The target was proline iminopeptidase from Bacillales.

Target sequence: MQGIISKVNGVSLWHLVQGQGIPIVLLHGGPGAYDYLEPVAELLDDGCFQIIRYEQRGSWRSEKTGPYDIETFIEDLEQLRIHLGLKNWVVCGHSWGASLALAYSTKYHTNVEALIYISGTGVNPAWHADYRTNRLNRMSPTDREKYIYLRSVIETMNGEEKEHTKERLRELSLRTDLFNQDNFNKLPRIDGEFVNNEVNQKVGSECNEYFENEKFKKAISLNKFPSLFIHGETDPRPYNYVKELASNLQNCEFALIPNAGHYPWLDNSDALGKQINKFLSKYVLE

Starting minibinder sequence: MSDDYLDNPKFRDFIIRFIKEDIPKLPPDNQIILGLMAVAAIRNVRDGKDPDKAISFLRGVYEELK

Folding the sequences together gives this model.
Amino acid sequence: MQGIISKVNGVSLWHLVQGQGIPIVLLHGGPGAYDYLEPVAELLDDGCFQIIRYEQRGSWRSEKTGPYDIETFIEDLEQLRIHLGLKNWVVCGHSWGASLALAYSTKYHTNVEALIYISGTGVNPAWHADYRTNRLNRMSPTDREKYIYLRSVIETMNGEEKEHTKERLRELSLRTDLFNQDNFNKLPRIDGEFVNNEVNQKVGSECNEYFENEKFKKAISLNKFPSLFIHGETDPRPYNYVKELASNLQNCEFALIPNAGHYPWLDNSDALGKQINKFLSKYVLE
Amino acid sequence: MSDDYLDNPKFRDFIIRFIKEDIPKLPPDNQIILGLMAVAAIRNVRDGKDPDKAISFLRGVYEELK
Repeated sequence: MQGIISKVNGVSLWHLVQGQGIPIVLLHGGPGAYDYLEPVAELLDDGCFQIIRYEQRGSWRSEKTGPYDIETFIEDLEQLRIHLGLKNWVVCGHSWGASLALAYSTKYHTNVEALIYISGTGVNPAWHADYRTNRLNRMSPTDREKYIYLRSVIETMNGEEKEHTKERLRELSLRTDLFNQDNFNKLPRIDGEFVNNEVNQKVGSECNEYFENEKFKKAISLNKFPSLFIHGETDPRPYNYVKELASNLQNCEFALIPNAGHYPWLDNSDALGKQINKFLSKYVLE
Repeated sequence: MSDDYLDNPKFRDFIIRFIKEDIPKLPPDNQIILGLMAVAAIRNVRDGKDPDKAISFLRGVYEELK
């Protein structure tokens, strides 16, 4: 099925609406990447839901025009809801998309049927240092030695050699996002031409300030809509900060997906699907 | 013949302080990682690479892990 492009909030956004029933919008990560969430949509394809996928401002098939900040991305999503004629919807995000889902749902809480927060980072900026340590510790001894060597010499390199070395370092890092290394070639391409670097840098740098804000933390504690926080057991982004966030909410469930990293649908789609469907059956389909 | 990196006073003094003072300030897992990074930097300087780049590398890694 092919998506369409619609102008909302002053920007042309690619989006795809599939199925009928209770609307669920899926928010991709990056920031600045693209819609890689078809596998998640497939887990929800049971005749009960209308699945909405879109590419955020600046991404792939959507218009590449500013401003690029978190509040603008929230308003883009709200205007998409209005454009589609939806009164309420379930909001489901992965990674950065989980952060956007939380921020949107907190601002527009009366429009939110439920929140599903997959592989996010919580609201404590300490996760950054833990993530870096976890990534290195989860490399095989051989890969870690290779990574350390390349990191130690890259600034002596120039031109094409340096660019190839950057790619090798990136690949070694990306492998730590997976429990099962056989899934490496299935990873979303969030690199080079597949990410809008301006969006990634501007929105990425805003995230810590936005989410560590005490007013925001207070606002999320007042949310009453049901929420499910999901994290892969071996994700280098530690689950403890997500569990901490969840502990401050009513009607909130936290689920740890065994044998899965940052992309739990790649490593353990059955467990992911069961957790999401159990939650939706309990809080949304009743 | 043994420790050519000790012939550069700036690099020598940095490495001694890094090992004795900087590494122990971090959690044990980070200490192991920084130790491996220090060994890589020492090997690079012994192999003739620029000591200033080795210092810059270790400073950058320390900031990432603290």

All structures and changes in binding described here were computed, not measured.

The first step was L65F, in helix 3 of the binder. Versus the starting design, this variant was predicted to be the stronger binder by far. The leucine had rested against target T133, whereas the phenylalanine lay against target R132 and L136. An aromatic ring can cover both a leucine and the aliphatic stem of an arginine, which may explain the gain. Elsewhere, binder R43 formed a salt bridge with target E145, and binder N30 lost its packing against target T133 while keeping its hydrogen bond. The L65F variant became the running best.

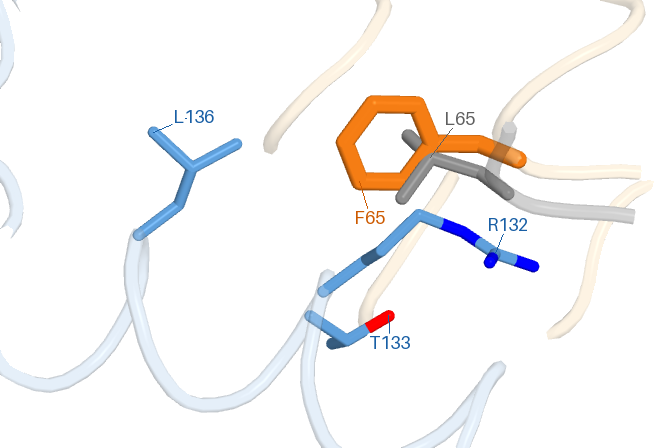
L65F beside target R132, T133 and L136, with the old side chain in gray, the new one in orange and target residues in blue. Dashes in these pictures mark polar contacts in a single prediction; the text counts only contacts that most of the models share.

The next step was I33L, in helix 2. In its presence, predicted binding to the target was enhanced. Both isoleucine and leucine touched target T133 and L136, so the contacts did not explain the difference. Leucine branches farther from the backbone and generally suits a helix better, and either property could have helped. I33L was carried forward with L65F.

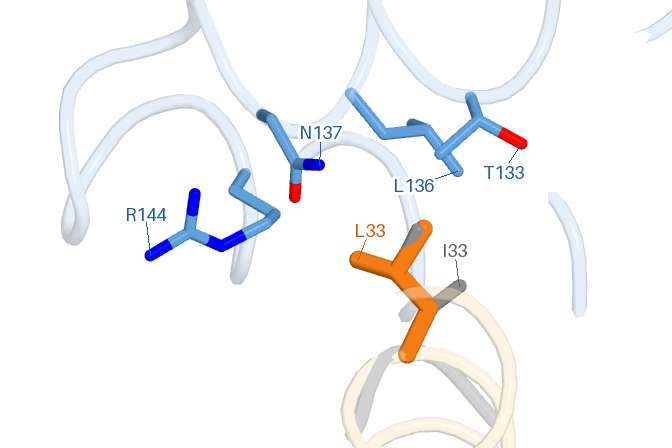
I33L with target T133, L136, N137 and R144.

D29E and M37F in helix 2 were then combined with D52E in helix 3. The triple mutant was expected to bind the target more avidly than the running best. Binder D29 had only grazed target T133 and N137, while the longer glutamate settled against T133. At position 37, the phenylalanine kept the methionine's contact with target I148 and also reached target L136, spanning two hydrophobic side chains. Position 52 had no lasting contact with either acid in place. The added packing plausibly helped, though the step did not isolate any one mutation. All three joined the running best.

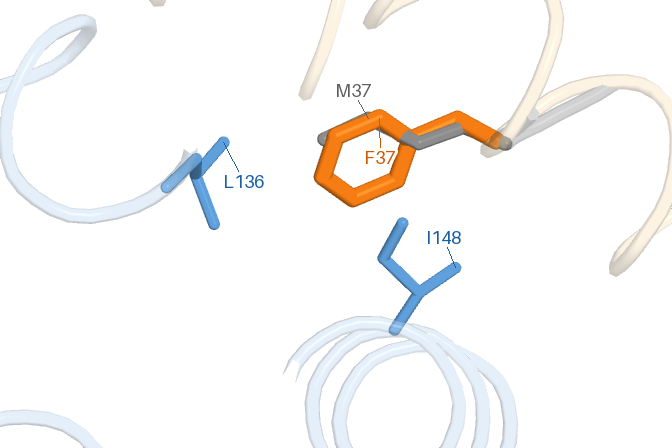
M37F with target L136 and I148.

The following step brought I15M in helix 1, N44M in helix 2 and E64R in helix 3. With these mutations, the binder was expected to bind much less tightly. The variant could not be placed reliably on the target, so its contacts were unknown. Beforehand, binder I15 had made no steady contact, N44 had hydrogen-bonded to target S152, and E64 had engaged target R132 and R151. Putting a positive charge beside those two arginines was a likely source of trouble, but the other mutations may have contributed. None was kept.

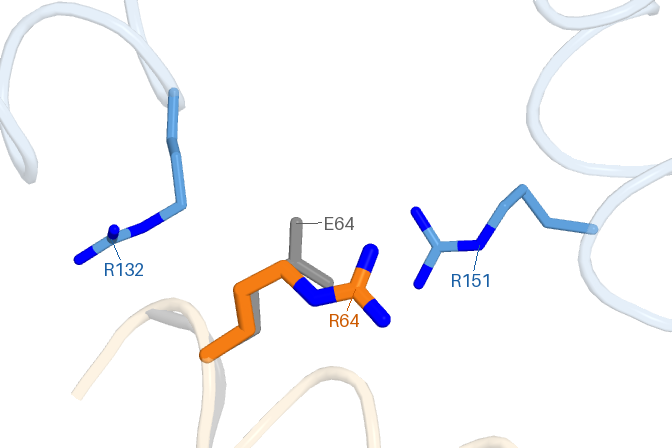
E64R near target R132 and R151, with the variant laid onto the earlier design's pose.

Next came N30H, in helix 2. Versus the running best, this variant was predicted to be the weaker binder. The histidine preserved the hydrogen bond to target T133 and added packing against it. However, binder E29 lost its own contact with that threonine and ended up close to the like charge of target D130. The cost to this neighbor may have outweighed the local gain, and the binder retained N30.

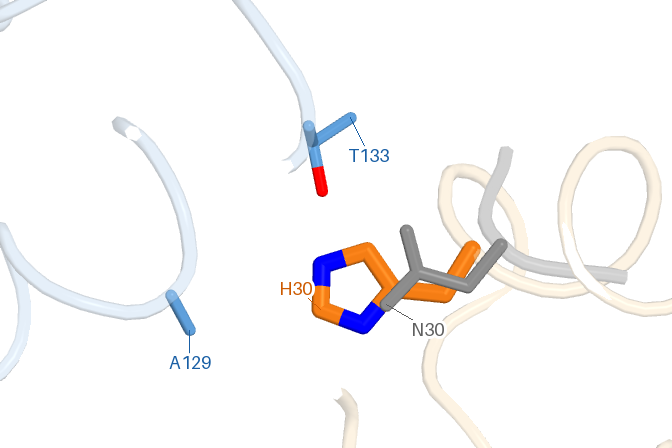
N30H with target A129 and T133.

In the presence of F37N, also in helix 2, computed binding was greatly diminished. The asparagine still touched target I148 but no longer reached target L136. Binder F65 also shifted, leaving target R132 and meeting target T133. A small polar amide was presumably a poor substitute for a ring that had covered two hydrophobic residues. F37 stayed.

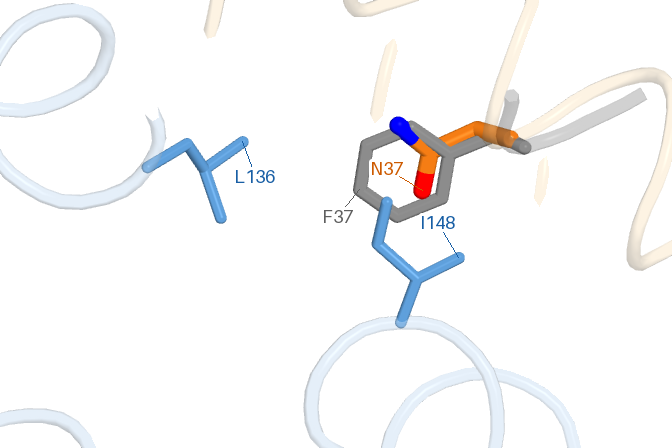
F37N with target L136 and I148.

The next step enlarged the ring at position 65 in helix 3 with F65W. The mutant was expected to bind the target less avidly than the running best. Tryptophan lay against target R132 and L136 just as phenylalanine had, so the contacts offered no clear cause. The bulkier indole may have fitted the same surface less comfortably. The mutation was dropped.

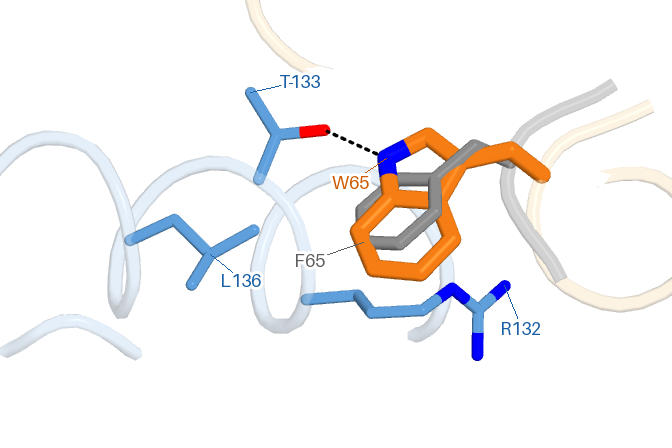
F65W with target R132, T133 and L136.

With F65T at the same position, the binder was expected to bind far less tightly. The threonine made no steady contact, giving up the packing on target R132 and L136, and binder E29 came away from target T133. Taken with the leucine and tryptophan variants, this suggested that the site needed a sizable hydrophobic side chain, with phenylalanine the closest fit of those tried. The running best kept F65.

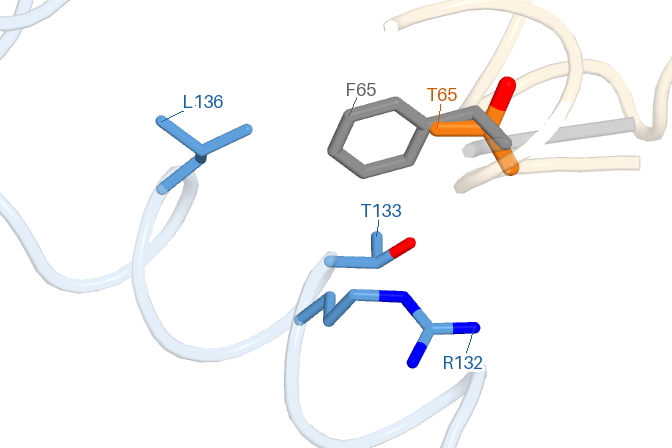
F65T with target R132, T133 and L136.

L33Q followed, in helix 2. Versus the running best, this variant was modelled as a much weaker binder. The glutamine stayed against target L136 and made a hydrogen bond to target N137, but lost the packing on target T133. A polar group gives up bonds to water when it enters an interface, so the new hydrogen bond probably did little to repay the lost hydrophobic contact. L33 was retained.

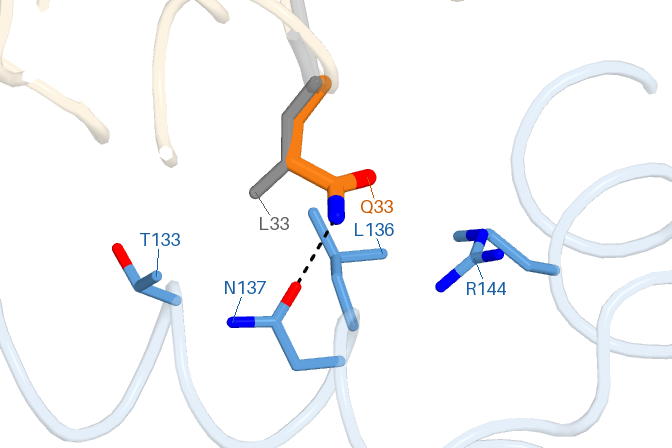
L33Q with target T133, L136, N137 and R144.

Another step combined L33Y and R43K in helix 2 with K49L in the loop that follows it. In their presence, predicted binding was sharply diminished. The tyrosine spread across target T133, L136, N137 and R144 and hydrogen-bonded to N137. The lysine at 43 did not maintain the salt bridge to target E145, and the leucine at 49 touched target T156 in place of V153. Binder E64 also stopped packing against target R132. The loss could not be assigned to one mutation, but the tyrosine's wider footprint did not make for a better design in this company. All three were discarded.

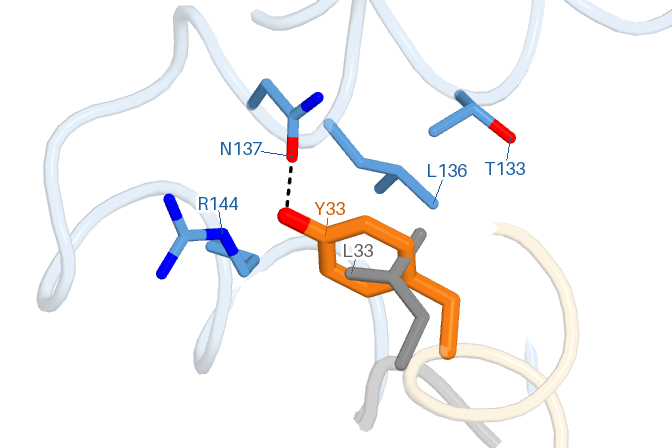
L33Y with target T133, L136, N137 and R144.

E64Q then replaced an acid in helix 3 with its amide. This mutant was expected to bind the target far less avidly than the running best. The glutamate had formed a salt bridge with target R151, along with packing and a backbone hydrogen bond to target R132. For the glutamine variant, no trustworthy bound arrangement emerged. Because the two side chains are nearly the same size, the negative charge was most likely what mattered beside these arginines, a reading consistent with the earlier variant containing E64R. E64 stayed.

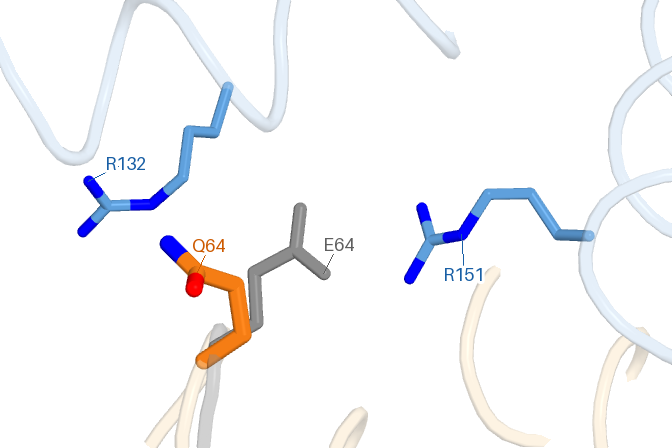
E64Q near target R132 and R151, with the variant superimposed on the earlier design's pose.

With R43N, in helix 2, the binder was expected to bind about as tightly as before. The arginine's salt bridge to target E145 disappeared, and the asparagine found no lasting partner. That bridge apparently contributed little overall, as is common when water competes for the charges. The running best was left unchanged.

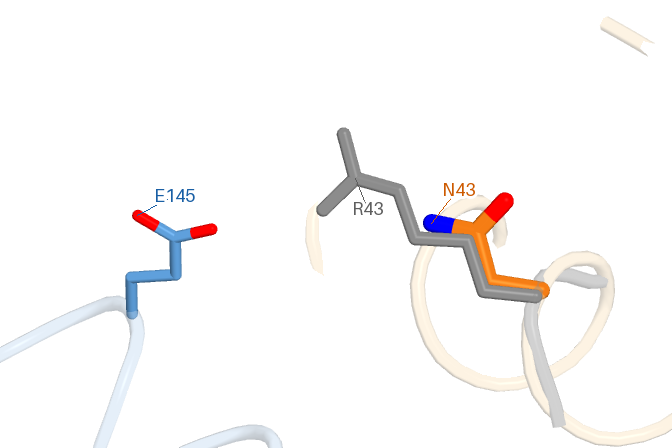
R43N with target E145.

The same position was next changed by R43I. Versus the running best, this variant was predicted to be the weaker binder. Like asparagine, isoleucine lost the bridge to target E145 and made no steady contact, so the contacts could not explain why the two fared differently. A hydrophobic, beta-branched side chain may simply have suited this part of the helix less well than a polar one. R43 was kept.

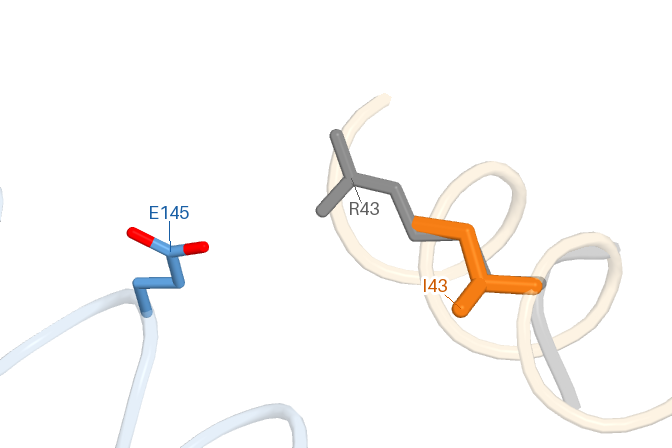
R43I with target E145.

In the presence of L33H, in helix 2, modelled binding was diminished. The histidine behaved much like the earlier glutamine, touching target L136 and hydrogen-bonding to target N137 while losing target T133. Binder K53 also parted from target T156. The penalty was smaller than with glutamine, but again a polar contact seemed a poor trade for the leucine's packing. The leucine remained.

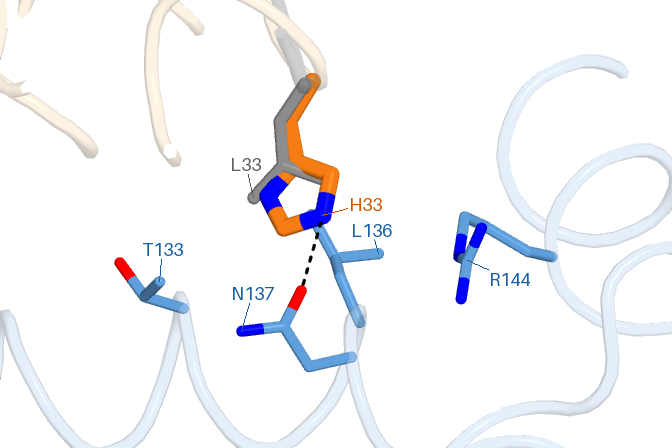
L33H with target T133, L136, N137 and R144.

The next step was F57D, in helix 3. The mutant was expected to bind the target much less avidly than the running best. The phenylalanine had lain against target R151 and S152, whereas the aspartate only brushed S152 and formed no salt bridge with the arginine. Binder K49 and K53 also lost their contacts with target V153 and T156, respectively. The ring's broad surface probably helped seat this whole end of the interface, which a short acid could not do even with a positive charge nearby. F57 was retained.

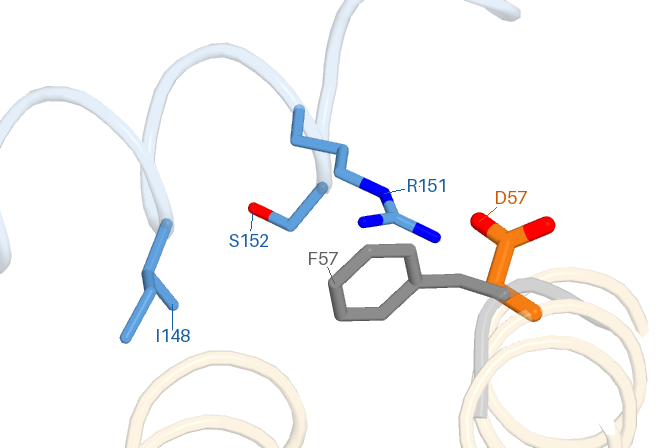
F57D with target I148, R151 and S152.

L33K and F37Y in helix 2 were then tried together with V61S in helix 3. With these mutations, the binder was expected to bind far less tightly. Its position on the target was too uncertain to assign contacts. Previously, binder L33 and F37 had shared target L136 and touched target T133 and I148, respectively, while V61 had only skimmed target R151. Each mutation added charge or polarity to a nonpolar side chain, which plausibly disrupted the packing, though their separate effects were unknown. None was carried forward.

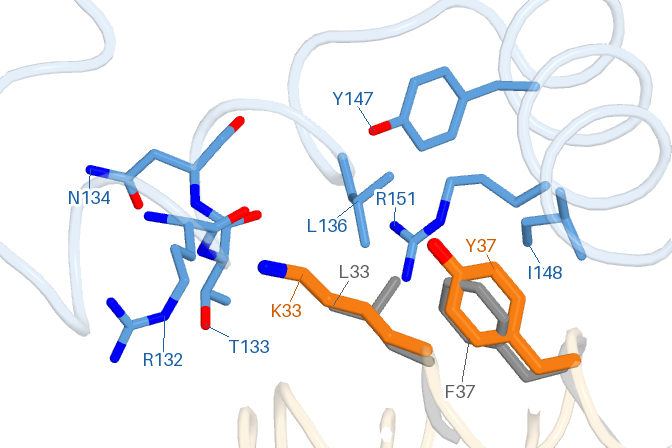
F37Y and L33K among target residues including T133, L136 and I148, with the variant laid onto the earlier design's pose.

N44M, in helix 2, was then tried alone. Versus the running best, this variant was predicted to be the weaker binder. The methionine rested against target S152 but gave up the asparagine's hydrogen bond to it. Binder R43 gained packing on target Y149, while binder E29 and K49 lost touch with target T133 and V153, respectively. The serine hydroxyl seemed better served by a polar partner, and N44 stayed. The loss was smaller than when N44M had come with I15M and E64R, suggesting that it accounted for only part of that result.

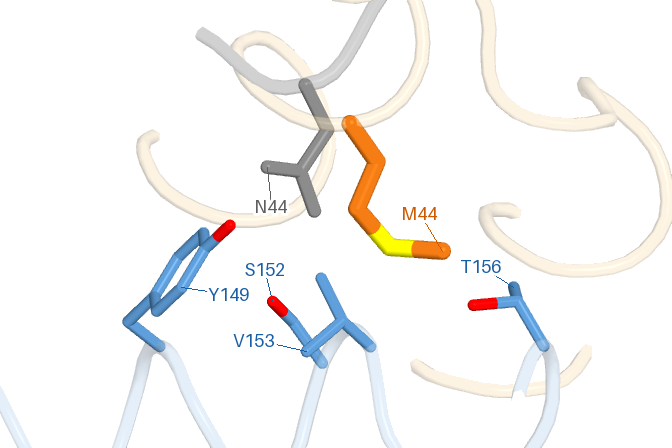
N44M with target Y149, S152, V153 and T156.

The best design overall was the one reached at the third step, carrying D29E, I33L, M37F, D52E and L65F. It was predicted to bind far better than the starting design, and its interface was modelled with confidence.

Final minibinder sequence: MSDDYLDNPKFRDFIIRFIKEDIPKLPPENQILLGLFAVAAIRNVRDGKDPEKAISFLRGVYEEFK

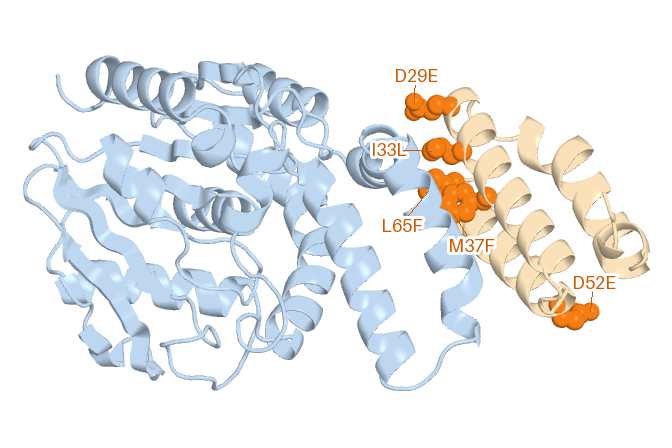
The whole final complex, with the target in pale blue, the binder in pale orange and the side chains that differ from the start as orange spheres.

Overall, the predictions favored a binder that covered target L136 and I148 with well-fitted hydrophobic side chains from helices 2 and 3. That meant leucine at binder position 33 and phenylalanine at 37 and 65, alongside L36, which touched target I148 but was never varied. They also favored phenylalanine at 57 against target R151 and S152, a negatively charged glutamate at 64 beside target R132 and R151, and asparagine at 44 to hydrogen-bond with target S152. Asparagine was preferred to histidine at 30, while position 43 accepted either arginine or asparagine. The changes to avoid, by these predictions, were polar replacements at 33, small polar or charged residues at 37, 57 or 65, a ring as large as tryptophan at 65, isoleucine at 43, methionine at 44, and loss of the negative charge at 64.